Side-chain swaps in a nanobody designed against a bacterial lipocalin-like protein

The starting design is a 121-residue nanobody that lies across the β-strands of its target, a bacterial lipocalin-like domain-containing protein, using its CDR loops and part of its framework. All structures and effects on binding are computed estimates, untested by experiment. Numbering runs sequentially along each chain.

Target: MTNPLDGKYRITSTTSYQGPIEKRSDGETEIRDGKTSRIDDAKCKWTSTFEILNDNEVKMTSVADPTNSAIDFLLTAPDGTPTREVTTYVANLKLSRKGDDKIQMSGQIHYGSDVVFLTMRKIGP

Starting design: QVQLVESGGRLVQTGGSLRLSCAASGDVSGILYMGWFRQAPGKEREFVAAIDWSDGTTYYADSVAGRFTISRDNAKNTVALQMNSLKPEDTAIYYCAAPALDEDDELEFYWGQGTQVTVSS

The two are predicted to dock like this:
């Protein structure tokens, strides 16, 4: 099933987090069928889905699966507690869209007391 | 480049109120959010509040919700934090922060130098 947000994206992010675990990475990714997937440097698998809520908003649901990460790796759950469980994060992203070629999404994800701000800008089909 | 300058931090009594201000200058056209973080001695910096620069939506940490109010003046590129019902655990250096897109559309996190708030018993 095709999603209007499908395409190649440049992700930029920044964070207030200063701890020893993996920094958020910037780069390029693809949204296909409304989904993207990556494995971070800690071997945690991230799967995100994207749902357009209205002309100005996208719901991003991200699932972090630490199954293959080191035994002592902990995610920070949305409420700030450390966890080894598969964890779901939900963010509402602001959508700026001029046709199918000029799409930008921006928003914030909270991890307890820390925040990640991110943008995603479409750079290709 | 965005420059952020905080003001208003001082010593106050428990239960008191204080208003912090932060002015942004430089390449302010890319600001997405402005807000506040704080850092107490020996602790990690933590989110306090933010305001979406385009539509005014506000966000608060649970520990300050209902006590602190963030507001903006887009014409002057300023953000303020009204802090009521202050507690000793609110003692920290408060940093103004602005996630903003630079000229290359890369997201940067700009920080002020901080302003000390001390809440005495």
């Amino acid at each position: 099933m095709t999603n209007p947000l499908d395409g190649k994206y440049r992700i930029t992010s920044t964070t207030s987090y200063q701890g020893p675990i993996e920094k958020r990475s910037d780069g390029e990714t693809e949204i296909r069928d409304g989904k993207t997937s990556r494995i971070d440097d800690a071997k945690c698998k991230w799967t995100s889905t994207f749902e357009i809520l209205n002309d100005n908003e996208v719901k991003m649901t991200s699932v972090a699966d630490p199954t293959n990460s080191a035994i002592d790796f902990l995610l920070t759950a949305p409420d700030g507690t450390p966890t080894r469980e598969v964890t779901t994060y939900v963010a509402n992203l602001k959508l700026s869209r001029k046709g199918d070629d000029k799409i930008q999404m921006s928003g914030q994800i909270h991890y307890g007391s820390d925040v990640v701000f991110l943008t995603m800008r479409k750079i290709g089909p | 480049q965005v420059q952020l300058v905080e003001s208003g931090g001082r010593l106050v009594q428990t239960g008191g109120s204080l208003r912090l201000s932060c002015a942004a200058s430089g390449d302010v056209s890319g600001i997405l959010y402005m807000g506040w973080f704080r850092q107490a001695p020996g602790k990690e910096r933590e989110f306090v509040a933010a305001i979406d620069w385009s539509d005014g939506t506000t966000y608060y940490a649970d520990s300050v919700a209902g006590r602190f109010t963030i507001s903006r003046d887009n014409a002057k590129n300023t953000v303020a934090l009204q802090m009521n019902s202050l507690k000793p655990e609110d003692t920290a250096i408060y940093y103004c922060a602005a996630p903003a897109l630079d000229e290359d559309d890369e997201l940067e996190f700009y920080w002020g130098q901080g302003t000390q708030v001390t809440v005495s018993s």

The binder's Tyr33, Pro99, Leu107 and Phe109 gather around target Phe117, while framework Phe37 and Phe47 rest against target Val115. In CDR2, Asp52, Ser54 and Asp55 converge on target Lys94, and in CDR3, Asp105 and Glu106 pair with target Arg121 and Arg10, respectively. Each candidate is made from, and compared with, the template, meaning the best design so far.

The first candidate, p.Ser54Glu + p.Leu107Gln, scores below the template. Binder Ser54 had hydrogen-bonded to target Lys94, and Leu107 had lain across target Thr12 to Thr14 and Phe117 to Thr119. The new pose is uncertain. A polar amide may suit that patch less well than leucine, but either swap could be responsible.

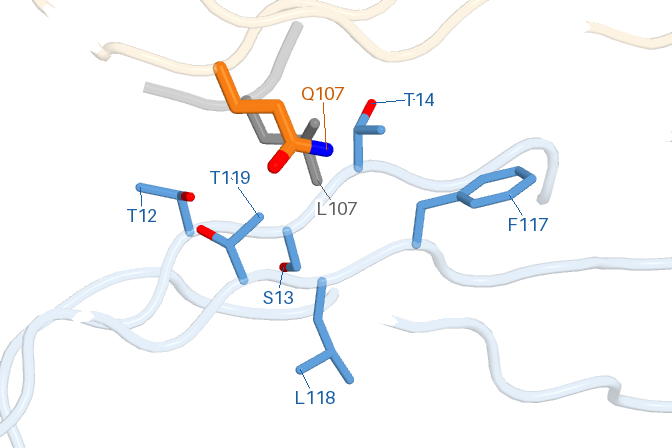
The p.Leu107Gln swap overlaid on the template's pose near target Thr12 to Thr14 and Phe117 to Thr119, with the old side chain gray, the new one orange and target residues blue. These views use one predicted model apiece and draw its polar contacts as dashes; the text counts only contacts that most of the models share.

With p.Asp52Tyr + p.Phe109Tyr, the candidate falls far below the template. Binder Asp52 loses the charge that paired with target Lys94, and Phe109 gains a hydroxyl where it met target Thr14, Thr15 and Phe117. Lost charge and crowding are both plausible causes, though no reliable pose emerges to distinguish them.

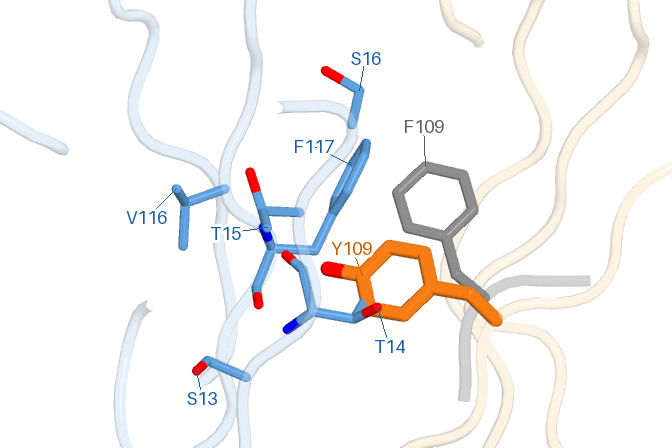
The p.Phe109Tyr swap overlaid on the template's pose near target Ser13 to Ser16, Val116 and Phe117.

The swap p.Glu108Asn scores above the template and is carried forward. Both side chains only graze target Thr14, so contacts do not explain the gain. Removing a negative charge from an acidic loop might help.

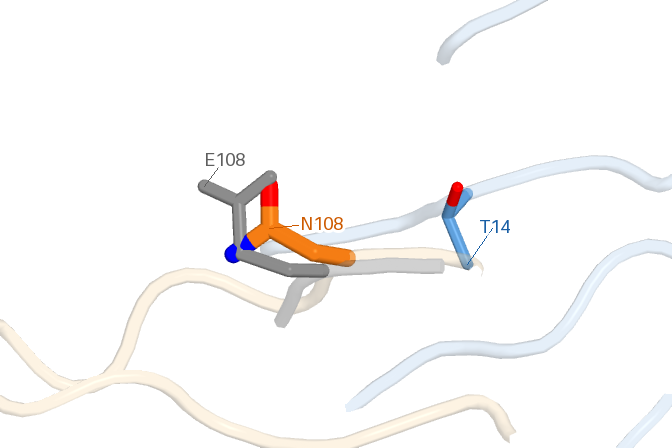
The p.Glu108Asn swap beside target Thr14.

Next, p.Glu106Ser comes in below the template. Binder Glu106 had formed a salt bridge with target Arg10 and rested on Thr12, although close to the like-charged Asp26. Serine merely brushes Thr12, suggesting that here the lost contacts outweigh any relief from repulsion.

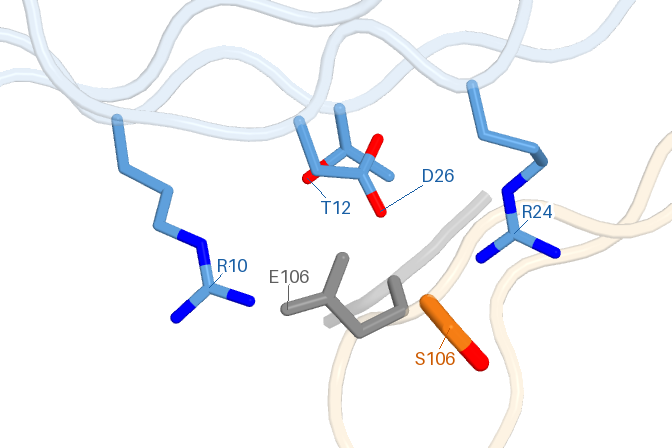
The p.Glu106Ser swap with target Arg10, Thr12, Arg24 and Asp26.

The pair p.Asp105Glu + p.Glu106Ser also scores below the template. The longer acid at binder position 105 keeps the salt bridge to target Arg121, but the bridge to Arg10 is again missing, and binder Arg45 loses a hydrogen bond to target Gln18. Lengthening the acid does not appear to compensate.

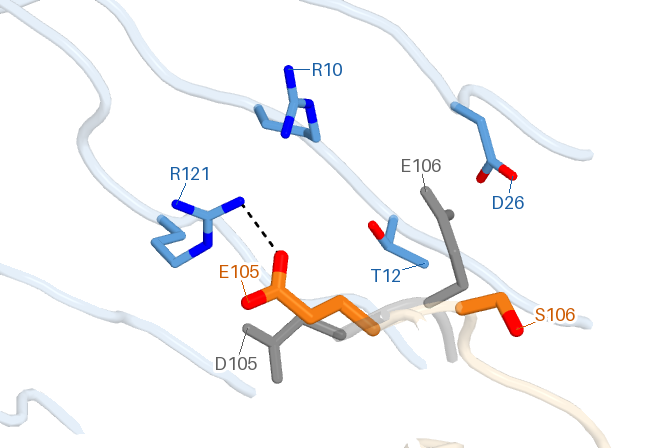
The p.Asp105Glu + p.Glu106Ser swaps with target Arg10, Thr12, Asp26 and Arg121.

The swap p.Leu107Val lands far below the template, and its placement cannot be trusted. Valine remains hydrophobic but is shorter and branches nearer the backbone. It probably cannot span target Thr12 to Thr14, Phe117 and Leu118 as leucine does.

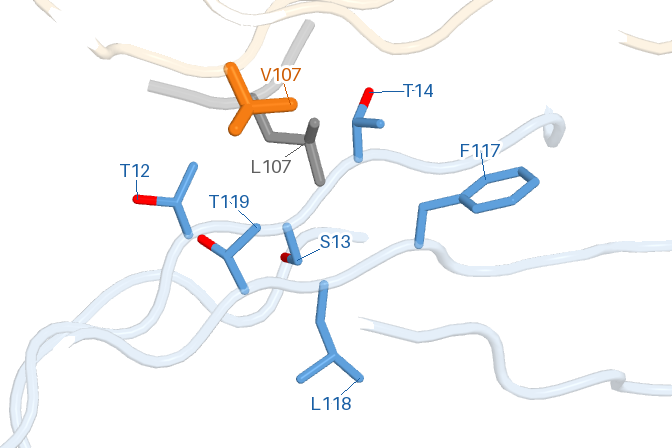
The p.Leu107Val swap overlaid on the template's pose near target Thr12 to Thr14 and Phe117 to Thr119.

Combining p.Leu32Lys + p.Tyr33Phe puts the candidate below the template. Binder Leu32 had lightly touched target Thr119, and Tyr33 had leaned on target Phe117. With the pose unresolved, the cost could come from either the added charge or the missing hydroxyl.

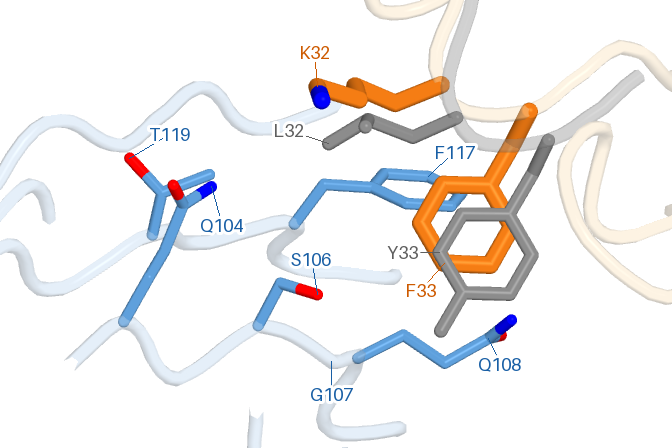
The p.Leu32Lys + p.Tyr33Phe swaps with target Gln104, Ser106 to Gln108, Phe117 and Thr119.

The candidate p.Leu32Thr + p.Phe109Thr scores about level with the template, which is retained. The pose nevertheless shifts. Binder Thr32 meets target Ser106 and hydrogen-bonds to Thr119, while Thr109 gives up phenylalanine's contact with target Phe117 and hydrogen-bonds to Thr12 and the Ser13 backbone. Binder Tyr33 and Phe37 reach target Thr14, and Tyr33 bonds to the Phe117 backbone. However, Phe37 leaves target Val115, and binder Phe47 loses target His110 and its backbone bond to Ser113. The gains seem to offset the lost framework contacts.

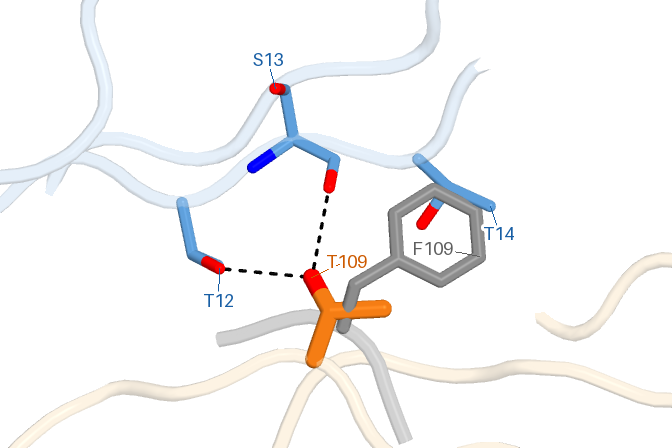
The p.Phe109Thr swap near target Thr12 to Thr14, with the old binder overlaid on the new pose.

Under p.Ser54Thr + p.Asp105Gly, the score is essentially unchanged and the template stays. Binder Thr54 lacks serine's hydrogen bond to target Lys94, and Gly105 replaces the salt bridge to target Arg121 with a faint touch on Thr12. These polar contacts may be worth little, as is common where water competes for them.

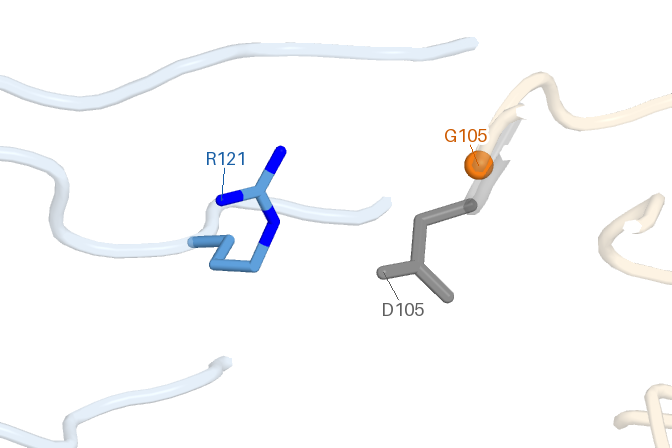
The p.Asp105Gly swap beside target Arg121.

The swap p.Leu107His scores below the template and yields no dependable pose. A flat, polar ring presumably fits the patch between target Thr12 and Phe117 less well than leucine. Together with valine, it suggests that this position depends on shape as well as hydrophobicity.

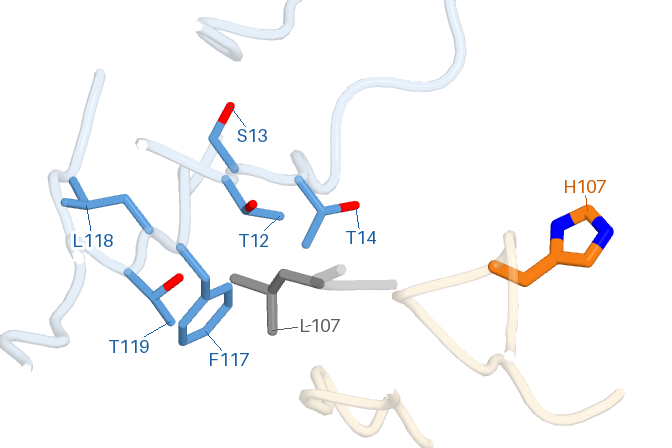
The p.Leu107His swap overlaid on the template's pose near target Thr12 to Thr14 and Phe117 to Thr119.

A score below the template follows p.Tyr59Leu. Binder Tyr59 had rested against target Gln108, and leucine may lack the reach or broad face to do the same, although the new pose is too uncertain to confirm this.

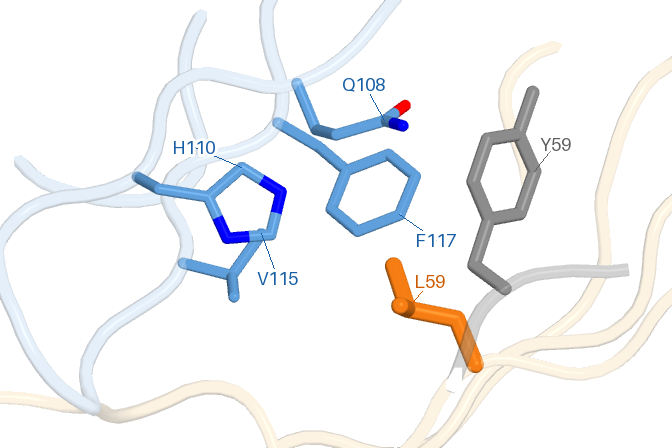
The p.Tyr59Leu swap with target Gln108, His110, Val115 and Phe117.

The combination p.Tyr33His + p.Tyr59Leu drops far below the template, again without a settled pose. Since leucine at binder position 59 costs less alone, histidine appears to add to the loss. Its smaller, more polar ring may be a poorer partner than tyrosine for target Phe117.

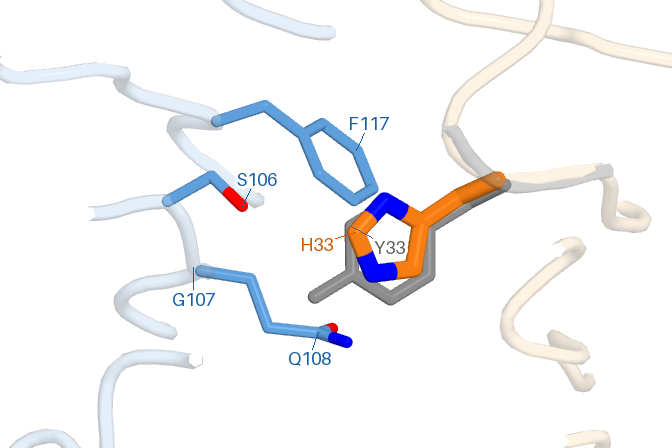
The p.Tyr33His swap overlaid on the template's pose near target Ser106 to Gln108 and Phe117.

For p.Asp55Leu + p.Phe109Trp, the score is far below the template's. Binder position 55 can no longer form a salt bridge with target Lys94, and tryptophan adds bulk where Phe109 met target Thr14 to Ser16 and Phe117. Either could account for the loss, and the model offers no firm placement.

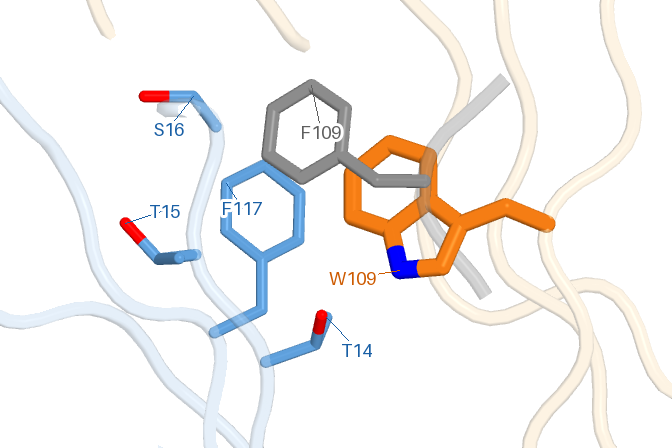
The p.Phe109Trp swap with target Thr14 to Ser16 and Phe117.

The swap p.Asn108Pro scores below the template. The light touch of binder Asn108 on target Thr14 disappears, but that seems too little to explain the result. Proline may instead constrain the backbone between the contacting residues Leu107 and Phe109.

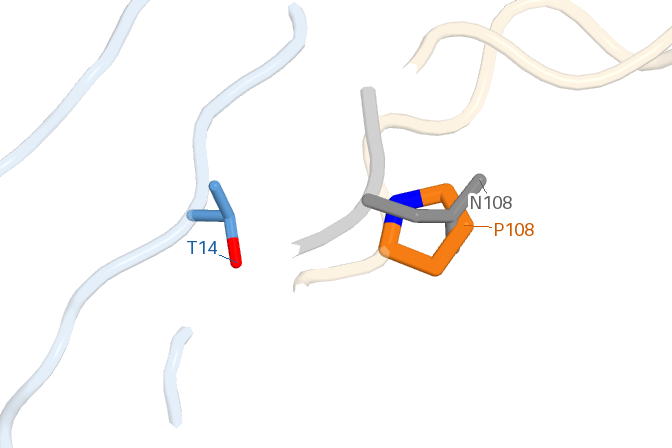
The p.Asn108Pro swap beside target Thr14.

The candidate p.Glu106Ser + p.Phe109Leu scores far above the template and replaces it. Binder Ser106 makes no lasting target contact, and Arg45 loses its hydrogen bond to target Gln18. Leu109 gives up target Thr15 but keeps Thr14, Ser16 and Phe117, and adds a hydrogen bond from its backbone to Thr14. Binder Tyr33 also gains target Gly107 and Gln108, and binder Leu101 meets target Thr119. Because p.Glu106Ser alone scores below the same template, the gain points to leucine, whose smaller side chain may let the loop settle closer. Leu109 is untested alongside Glu106.

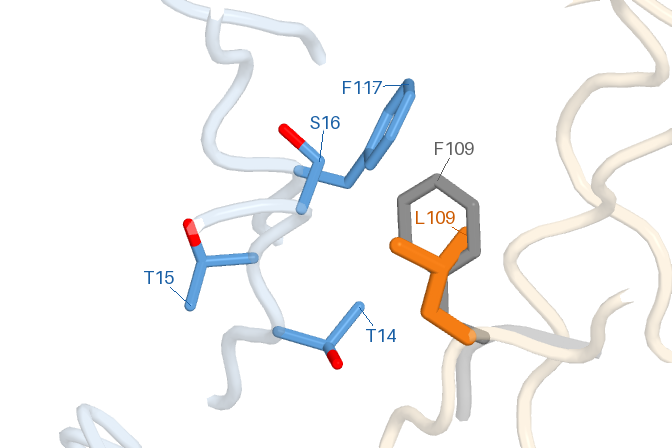
The p.Phe109Leu swap with target Thr14 to Ser16 and Phe117.

The best design overall is therefore p.Glu106Ser + p.Glu108Asn + p.Phe109Leu. It scores far above the starting design, and its interface is predicted with moderate confidence.

Final design: QVQLVESGGRLVQTGGSLRLSCAASGDVSGILYMGWFRQAPGKEREFVAAIDWSDGTTYYADSVAGRFTISRDNAKNTVALQMNSLKPEDTAIYYCAAPALDEDDSLNLYWGQGTQVTVSS

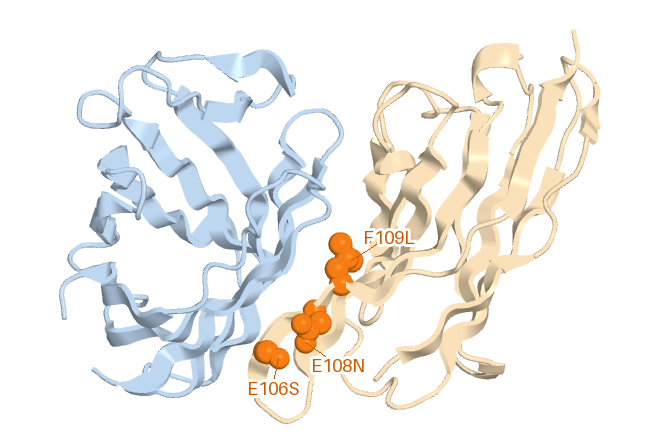
The final complex, with the target pale blue, the binder pale orange and the side chains that differ from the start shown as orange spheres.

The predictions favor a binder that covers target Phe117 and the neighboring Thr12 to Ser16 stretch with well-fitted nonpolar side chains. That means leucine at binder position 107, rather than valine or histidine, and leucine at 109, at least alongside Ser106. Larger rings at 109 are disfavored, though tested only with other swaps. Tyrosines are preferred at 33 and 59, facing target Phe117 and Gln108, while framework Phe37 and Phe47, never varied, cover target Val115. Position 108 favors asparagine over glutamate or proline. Among the binder's polar contacts, those of Ser54 and Asp105 appear dispensable, whereas replacing Glu106 with serine is costly on its own. The acids at 52 and 55 near target Lys94 are prudent to keep, although their individual contributions to predicted binding remain unresolved.